# Substitutions in a nanobody designed against a cupin domain

The target was a cupin type-2 domain-containing protein from Pseudomonadota: MQFKHKIKFDDLDWIDVGDSMKYKRYQQGDAQIRLVQWGRDMLHEAWCFKGHYGYVIEGVAEIAYSGQTETYEAGDVIFIPDGQDYQHRPKVLSETFTFFSVEKNDQLR

The starting binder was a nanobody (VHH): EVQLVESGGGVVQPGGSLRLSCVASRIIVSEYYMAWYRQTPGNQRDWLATILKNGGAVYADSVKGRFTVSRDNAKNTVYLQMNSLRPEDTALYYCRDMNTGYWGQGTLVTVSS

Modelled complex:
């Protein structure tokens, strides 16, 4: 299949994984892109270690890091490398929080 | 699609031990951040532990020193070793793929005399 340079999220289905989380995902080459939507009731006790390079489309969330907390809203860029050194813990403050993300491709077996 | 199957739950007396297993399909557990959670009726799921890609682990304060997470890459399996079990550890235990957000169906642990 030819490498696809234009992806329309409107052509993709939502994947609902519970925990007030859903996303659209497209994987190609070494990367994946997601349109991610979190709800206010999303669990936020666990540290996350997966990197995200994203752009906030809508909503407000806090993201706690080691030693600091940042508030993100529409227009802000999320710039989090993968790994333990960049552990983060998001908490949604608005009804929903929606962002675009480019990520390392989640490998399948 | 990703499937996670927990097993090893059962009935155990206070002070006892159990080892839970989470067998994964369609993912390689060593390339993922894998976590254990538990849930009691009427409550949200509580995070317990996450195993990192490098094999290190992070624990919730409530289980540090009693629970140990590990994995066997050849079997594509993540484990939760639970020691010094208490009645308040009674719950449905879930494995979760933290990269994609998928949950297993859970395995029940009952701690009672």
């Amino acid at each position: 299949m030819q490498f696809k340079h234009k992806i329309k999220f409107d052509d993709l289905d939502w994947i609902d994984v519970g925990d007030s989380m859903k996303y659209k995902r497209y994987q190609q080459g070494d990367a994946q892109i997601r349109l991610v939507q979190w709800g206010r009731d999303m669990l936020h006790e666990a540290w996350c270690f997966k990197g995200h390079y994203g752009y906030v489309i809508e909503g407000v969330a806090e993201i706690a890091y080691s030693g600091q907390t940042e508030t993100y809203e529409a227009g802000d860029v999320i710039f989090i490398p993968d790994g333990q050194d960049y552990q983060h813990r998001p908490k949604v403050l608005s009804e929903t929080f929606t962002f675009f993300s480019v990520e390392k491709n989640d490998q399948l077996r | 699609e990703v499937q996670l199957v927990e097993s090893g739950g059962g009935v155990v007396q206070p002070g006892g031990s159990l080892r839970l297993s989470c067998v994964a399909s369609r993912i390689i557990v060593s390339e993922y951040y894998m976590a254990w959670y538990r849930q009691t009726p009427g409550n949200q799921r509580d995070w317990l532990a996450t195993i990192l890609k490098n094999g290190g682990a992070v624990y919730a304060d409530s289980v540090k020193g009693r629970f140990t997470v590990s994995r066997d890459n050849a079997k594509n399996t993540v484990y939760l070793q639970m020691n010094s079990l208490r009645p308040e550890d009674t719950a449905l235990y879930y494995c979760r793929d933290m990269n994609t957000g998928y949950w297993g169906q859970g395995t029940l642990v009952t701690v009672s005399s």

The site combined strands carrying the target's Ile15, Val17 and Tyr23 with loops carrying Asp19, Leu43, Phe49, Lys50, Asp82, Gln84 and Asp106 to Arg109. The nanobody met it with framework residues and its three variable loops, CDR1, CDR2 and CDR3. Residues are numbered sequentially along each chain, not by an antibody scheme.

All structures and binding outcomes here were predicted by computer rather than measured. Each design was made from, and compared with, the best one so far, called the reference.

## Design 1: tyrosine 32 to arginine, lysine 53 to asparagine

In the starting binder, Tyr32 of CDR1 lay against the target's Asp106 and Gln107 and hydrogen-bonded to the Gln107 backbone. Lys53 of CDR2 formed a salt bridge with the target's Asp82. Changing them to arginine and asparagine improved predicted binding, and this design became the reference.

Arg32 hydrogen-bonded to the backbone of both Asp106 and Gln107, while Asn53 had no stable partner. The binder's Glu31 also gained a salt bridge to the target's Arg109. Arginine's long reach and multiple hydrogen-bond donors may have suited the loop's backbone, although the two substitutions were not assessed separately.

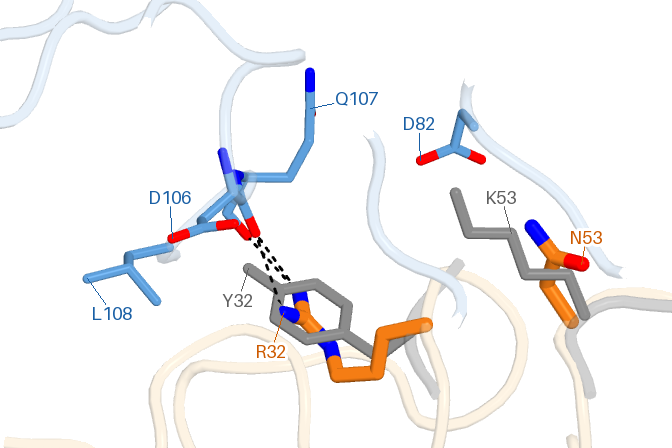
Tyrosine 32 to arginine and lysine 53 to asparagine near the target's Asp82, Asp106 and Gln107, with old side chains gray, new ones orange and target residues blue. Each close-up shows one of several predicted models, with close polar atoms joined by dashes; only those that persist from model to model count as bonds in the text.

## Design 2: threonine 100 to valine, glycine 101 to aspartate

In CDR3, Thr100 touched the target's Asp106 and made a backbone hydrogen bond to its Tyr23. Gly101 only grazed the target's Val17. For predicted binding, valine and aspartate at these positions were very harmful, and neither was kept.

No reliable bound structure emerged. Valine closely resembles threonine in shape, so the likelier difficulty was aspartate, which put a charge beside a hydrophobic residue and removed glycine's backbone freedom.

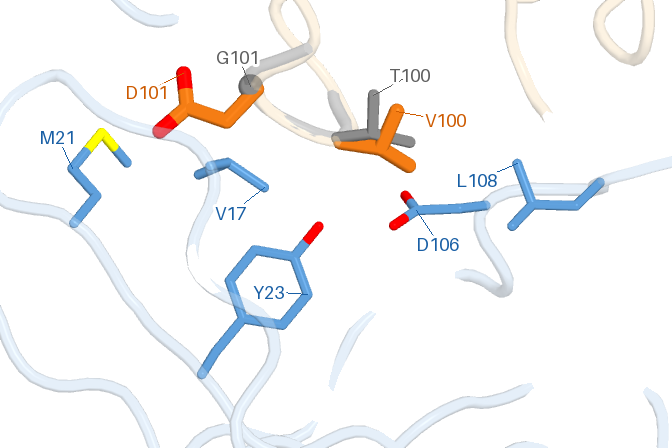
Threonine 100 to valine and glycine 101 to aspartate, laid onto the reference pose near the target's Val17, Tyr23 and Asp106.

## Design 3: leucine 52 to tryptophan, valine 58 to leucine

Both CDR2 residues rested on the target's Phe49, and Leu52 also touched its Gln84. Engineered into the reference, tryptophan 52 and leucine 58 greatly loosened predicted binding and were discarded.

Trp52 kept the same partners, but Leu58 contacted the target's Trp47 instead of Phe49. The binder's Thr50 also lost Phe49. The larger side chains may have disturbed a close fit around that ring.

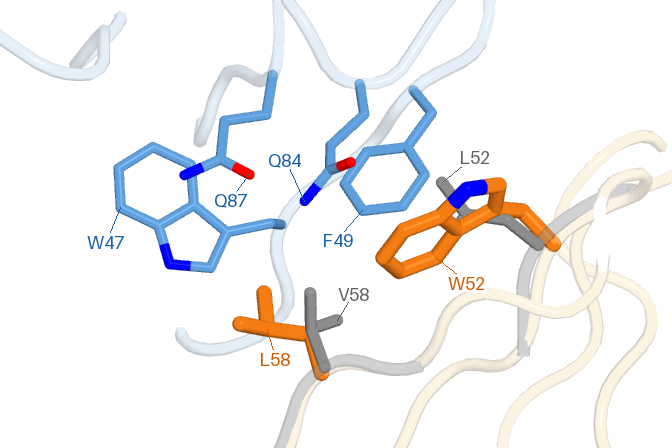
Leucine 52 to tryptophan and valine 58 to leucine beside the target's Trp47, Phe49 and Gln84.

## Design 4: threonine 50 to methionine, glycine 101 to isoleucine

The binder's Thr50, in CDR2, sat against the target's Phe49, and Gly101 lay at the edge of its Val17. Evaluated in silico, the methionine and isoleucine pair looked like a major downgrade, so the reference stood.

The complex could not be modelled with confidence. Both substitutions added hydrophobic bulk, and either position may have lacked room for it.

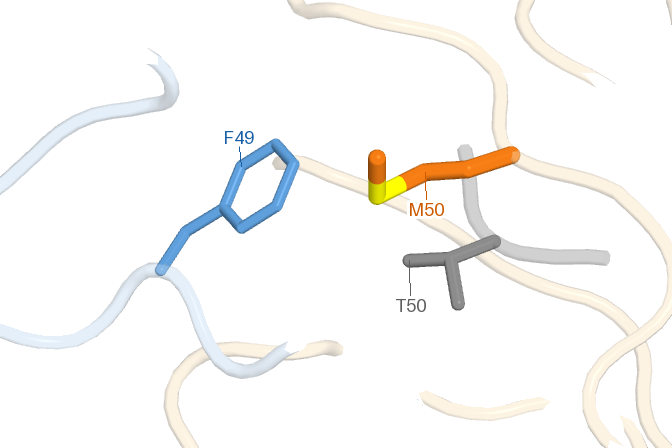
Threonine 50 to methionine beside the target's Phe49.

## Design 5: leucine 52 to threonine, asparagine 54 to aspartate

Leu52 bridged the target's Phe49 and Gln84, while nearby Asn54 in CDR2 just brushed Gln84. In short, threonine and aspartate here meant likely worse binding, and they were dropped.

Thr52 retained Phe49 but no longer reached Gln84, and Asp54 made no lasting contact. New framework contacts with the target's Leu43 and Val17 did not compensate. Threonine may have been too short, or the added negative charge unwelcome near the target's Asp82.

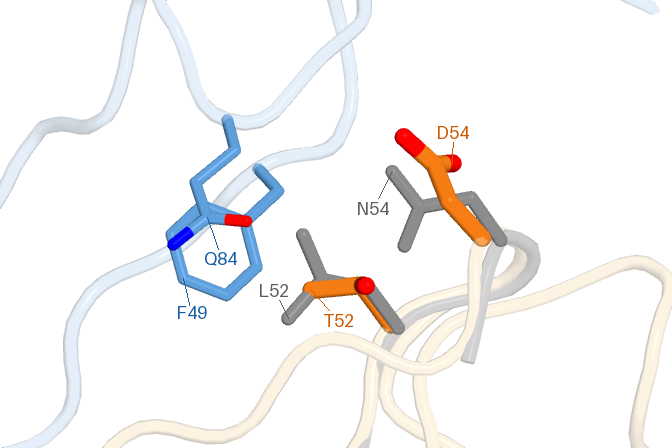
Leucine 52 to threonine and asparagine 54 to aspartate beside the target's Phe49 and Gln84.

## Design 6: threonine 100 to serine, tyrosine 102 to tryptophan

Thr100 contacted the target's Tyr23 and Asp106, and Tyr102, also in CDR3, lay on its Val17. The variant with serine and tryptophan improved predicted binding and became the reference.

Trp102 covered the target's Ile15 as well as Val17. Ser100 kept the backbone bond to Tyr23 but left Asp106, against which the binder's Arg32 and Asn99 now packed, with Asn99 adding a hydrogen bond. The broader ring plausibly buried more hydrophobic surface, though serine may have contributed.

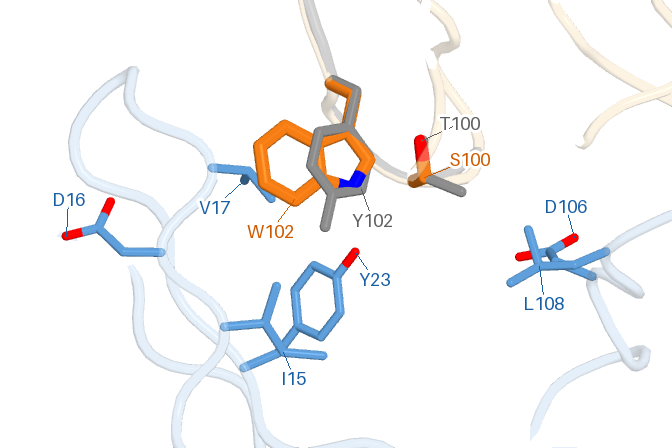
Threonine 100 to serine and tyrosine 102 to tryptophan near the target's Ile15, Val17, Tyr23 and Asp106.

## Design 7: glutamate 31 to lysine, serine 100 to leucine

Glu31 of CDR1 had formed a salt bridge with the target's Arg109, whereas Ser100 offered only its backbone bond to the target's Tyr23. For predicted binding, lysine and leucine at these positions were beneficial, and both were carried into the new reference.

Lys31 found no regular partner. Leu100 preserved the backbone bond and nestled among the target's Tyr23, Arg25, Arg34 and Asp106. Polar and charged residues also present carbon surfaces, and leucine's packing against these probably outweighed the lost salt bridge, though its effect was not isolated.

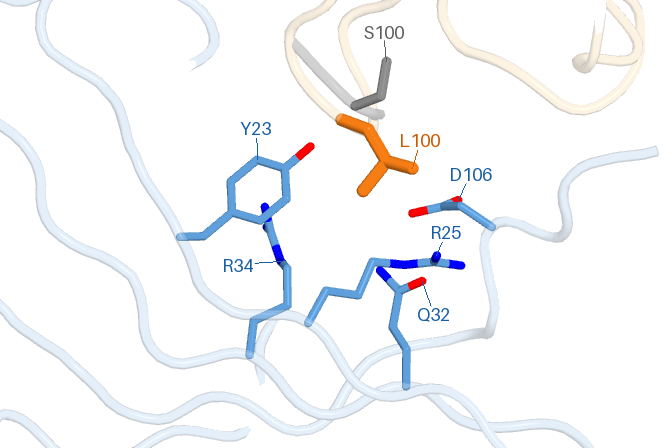
Serine 100 to leucine among the target's Tyr23, Arg25, Arg34 and Asp106.

## Design 8: leucine 100 to isoleucine, glycine 101 to tyrosine

Leu100 occupied the pocket beside the target's Tyr23, and Gly101 scarcely met its Val17. Introduced into the reference, isoleucine and tyrosine were predicted to loosen binding sharply and were not retained.

Ile100 kept the backbone bond and Asp106, but exchanged packing on Tyr23, Arg25 and Arg34 for the target's Leu108. Tyr101 reached the target's Val17 and Met21, while the binder's Arg32, Arg96 and Asn99 lost packing. Isoleucine branches closer to the backbone than leucine and may have fitted poorly, or tyrosine may have displaced the loop.

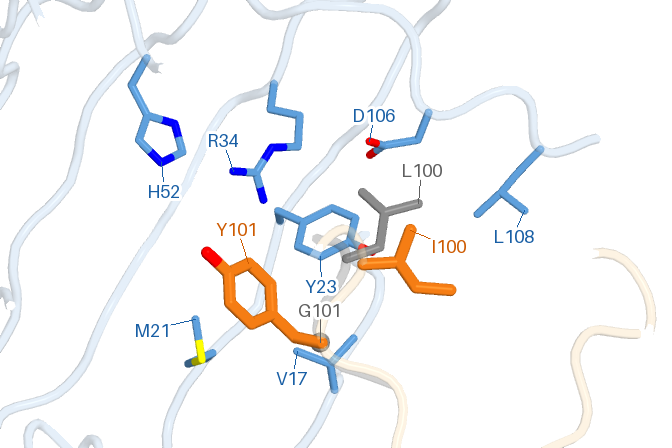
Leucine 100 to isoleucine and glycine 101 to tyrosine near the target's Val17, Met21, Tyr23 and Leu108.

## Design 9: arginine 96 to aspartate, leucine 100 to asparagine

Arg96 of CDR3 formed a salt bridge with the target's Asp19, and Leu100 filled the Tyr23 pocket. Checked in silico, aspartate and asparagine in their place looked like a severe downgrade and were rejected.

No dependable binding pose was found. Aspartate would have faced a like charge at Asp19, and polar asparagine was unlikely to replace leucine's packing. Either could have accounted for the result.

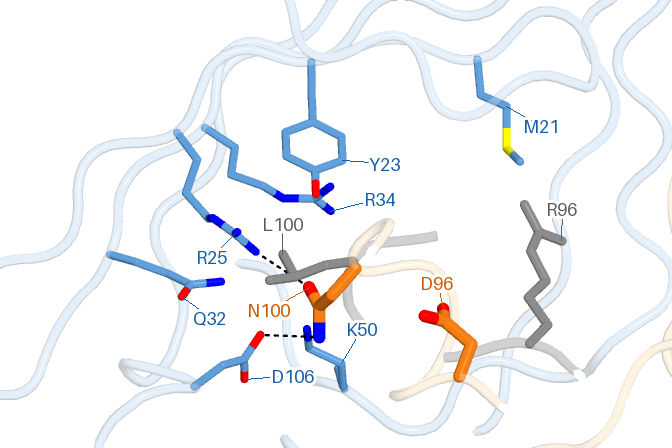
Arginine 96 to aspartate and leucine 100 to asparagine, with the target's Tyr23, Arg25, Arg34 and Asp106.

## Design 10: leucine 100 to tyrosine, tryptophan 102 to tyrosine

Leu100 packed in the Tyr23 pocket, and Trp102 spanned the target's Ile15 and Val17. The verdict on tyrosine at both positions was likely much worse binding, leaving the reference unchanged.

Tyr100 hydrogen-bonded to the target's Gln32, Lys50 and Asp106 but lost the backbone bond to Tyr23. Tyr102 bonded to Tyr23 and gave up Ile15, and the binder's Arg26 lost its bonds to the target's Arg109. The new hydrogen bonds apparently could not repay the disruption of existing contacts.

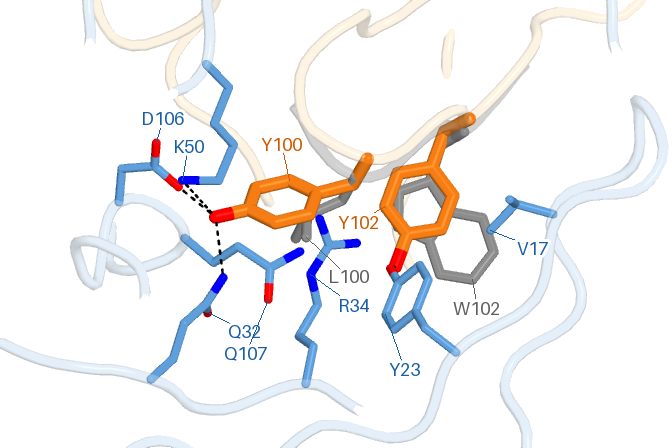
Leucine 100 to tyrosine and tryptophan 102 to tyrosine near the target's Val17, Tyr23, Gln32, Lys50 and Asp106.

## Design 11: leucine 52 to tyrosine, glycine 101 to aspartate

Leu52 lay against the target's Phe49 and Gln84, and Gly101 skimmed its Val17. The variant with tyrosine and aspartate greatly reduced predicted binding and was set aside.

As in design 2, which also carried Asp101, there was no trustworthy bound structure. This strengthened the suspicion against aspartate without clearing tyrosine.

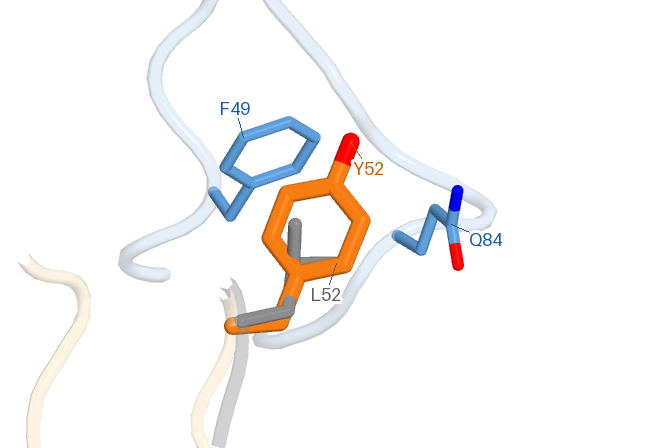
Leucine 52 to tyrosine, laid onto the reference pose beside the target's Phe49 and Gln84.

## Design 12: arginine 32 to asparagine, asparagine 53 to lysine

Arg32 held the backbone of the target's Asp106 and Gln107, while Asn53 had no consistent contact. For predicted binding, asparagine 32 with the original lysine 53 was strongly detrimental, and the pair was not adopted.

Lys53 formed salt bridges with the target's Asp82 and Asp106, but Asn32 hardly reached Asp106 or Gln107. The binder's Arg26 and Asn99 also lost contacts along that loop. Together with design 1, this suggested that arginine's hold on the backbone mattered more than lysine's salt bridges.

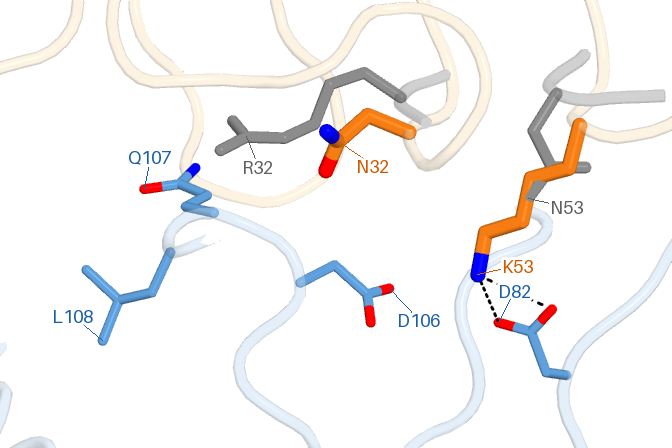
Arginine 32 to asparagine and asparagine 53 to lysine near the target's Asp82, Asp106 and Gln107.

## Design 13: tyrosine 33 to leucine, threonine 50 to methionine

Tyr33 of CDR1 packed against the target's Phe49 and Lys50 and hydrogen-bonded to its Asp82. The binder's Thr50 also touched Phe49. Built into the reference, leucine and methionine drastically loosened predicted binding and were discarded.

No convincing pose was obtained, as with Met50 in design 4. Methionine may have crowded Phe49, while leucine lacked both tyrosine's ring and its hydroxyl.

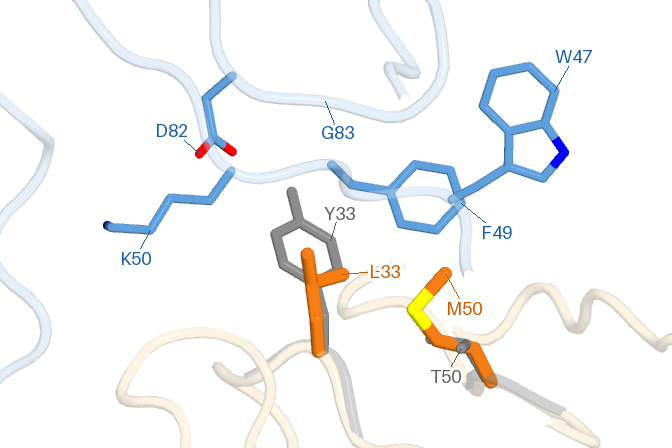
Tyrosine 33 to leucine and threonine 50 to methionine, laid onto the reference pose near the target's Phe49, Lys50 and Asp82.

## Design 14: leucine 52 to tyrosine, valine 58 to alanine

Leu52 and Val58 both contacted the target's Phe49, with Leu52 extending to its Gln84. Assessed in silico, tyrosine and alanine looked like a downgrade, and the reference was retained.

Tyr52 kept both partners, but Ala58 fell out of contact. The binder's Thr50 lost Phe49, and its Tyr33 lost the target's Lys50. Packing around Phe49 seemed to have thinned. Because Tyr52 allowed a bound pose here, Asp101 was the likelier reason that design 11 had none.

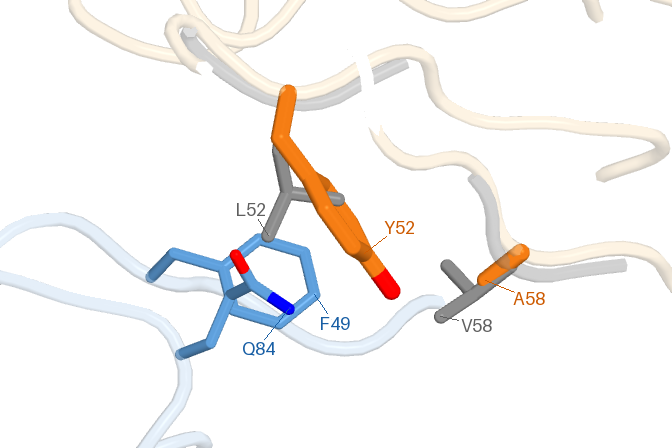
Leucine 52 to tyrosine and valine 58 to alanine beside the target's Phe49 and Gln84.

## Design 15: tyrosine 33 to phenylalanine, leucine 100 to valine

Tyr33 linked the target's Phe49, Lys50 and Asp82, and Leu100 sat in the Tyr23 pocket. In brief, phenylalanine and valine meant likely far worse binding, and neither was kept.

Phe33 preserved the packing but had no hydroxyl for Asp82. Val100 touched only the target's Asp106 and lost the backbone bond to Tyr23. The binder's Arg26 and Trp103 lost hydrogen bonds too. Each substitution looked conservative, yet each removed a specific interaction that may have steadied the interface.

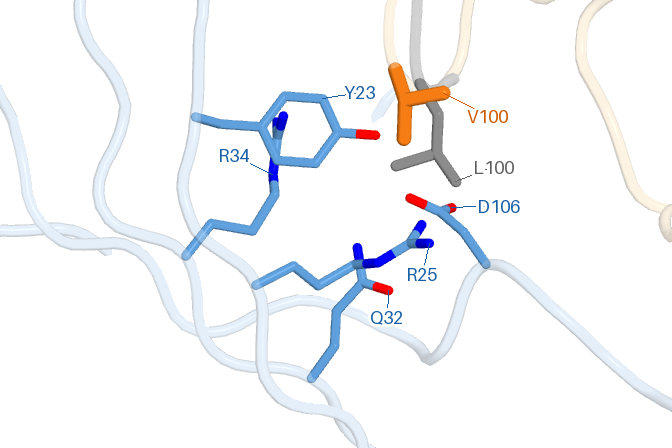
Leucine 100 to valine beside the target's Tyr23, Arg25, Arg34 and Asp106.

## Design 16: arginine 32 to methionine, tyrosine 33 to methionine

Arg32 hydrogen-bonded to the backbone of the target's Asp106 and Gln107, and Tyr33 to its Asp82. The variant with methionine at both positions greatly reduced predicted binding and was rejected.

Met32 still touched Asp106, and Met33 still touched the target's Phe49 and Lys50, but the hydrogen bonds were gone. The binder's Thr50 and Leu100 also lost packing. Hydrophobic contact alone was apparently insufficient in this part of CDR1.

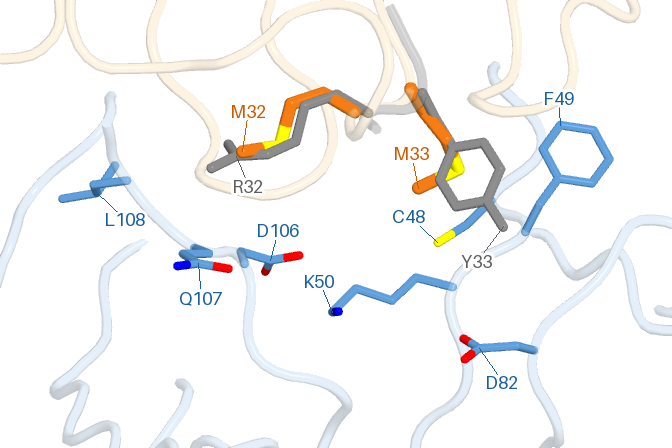
Arginine 32 to methionine and tyrosine 33 to methionine near the target's Phe49, Lys50, Asp82, Asp106 and Gln107.

## The resulting design

Design 7 was the best overall, with a confidently modelled interface and far better predicted binding than the start. It differed from the starting binder at Lys31, Arg32, Asn53, Leu100 and Trp102.

Its sequence was: EVQLVESGGGVVQPGGSLRLSCVASRIIVSKRYMAWYRQTPGNQRDWLATILNNGGAVYADSVKGRFTVSRDNAKNTVYLQMNSLRPEDTALYYCRDMNLGWWGQGTLVTVSS

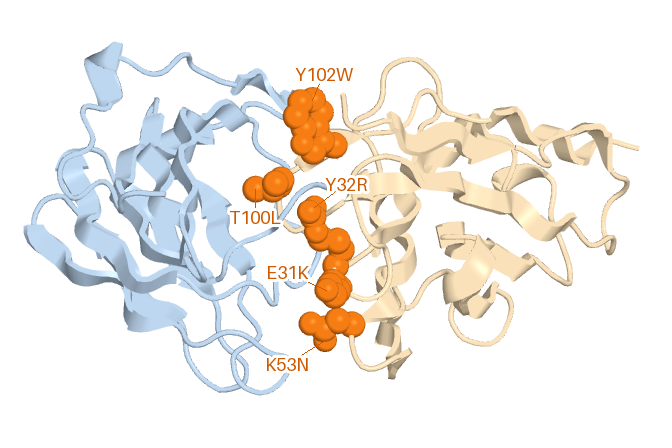
The whole final complex, with the target pale blue, the binder pale orange and side chains that differ from the start shown as orange spheres.

## What this target wants from a binder

Because substitutions came in pairs, these preferences are inferences. In CDR3, the predictions favored leucine 100 in the pocket formed by the target's Tyr23, Arg25, Arg34 and Asp106, glycine at 101, and tryptophan 102 over the target's Ile15 and Val17. Arginine 96 supplied a positive charge for the target's Asp19.

In CDR1, they favored side chains that donate hydrogen bonds: arginine 32 for the target's Asp106 and Gln107 backbone, and tyrosine 33 for its Asp82. Around the target's Phe49, they favored the modestly sized threonine 50, leucine 52 and valine 58. The binder's Arg26, Asn99 and framework contacts near the target's Leu43 completed the interface but were not varied.

The predictions argued against a side chain at 101, a negative charge at 96, resizing the residues around Phe49, and removing the hydrogen bonds at 32 and 33. Salt bridges from positions 31 and 53 appeared expendable, and new contacts offered little when they came at the cost of established packing and backbone hydrogen bonds.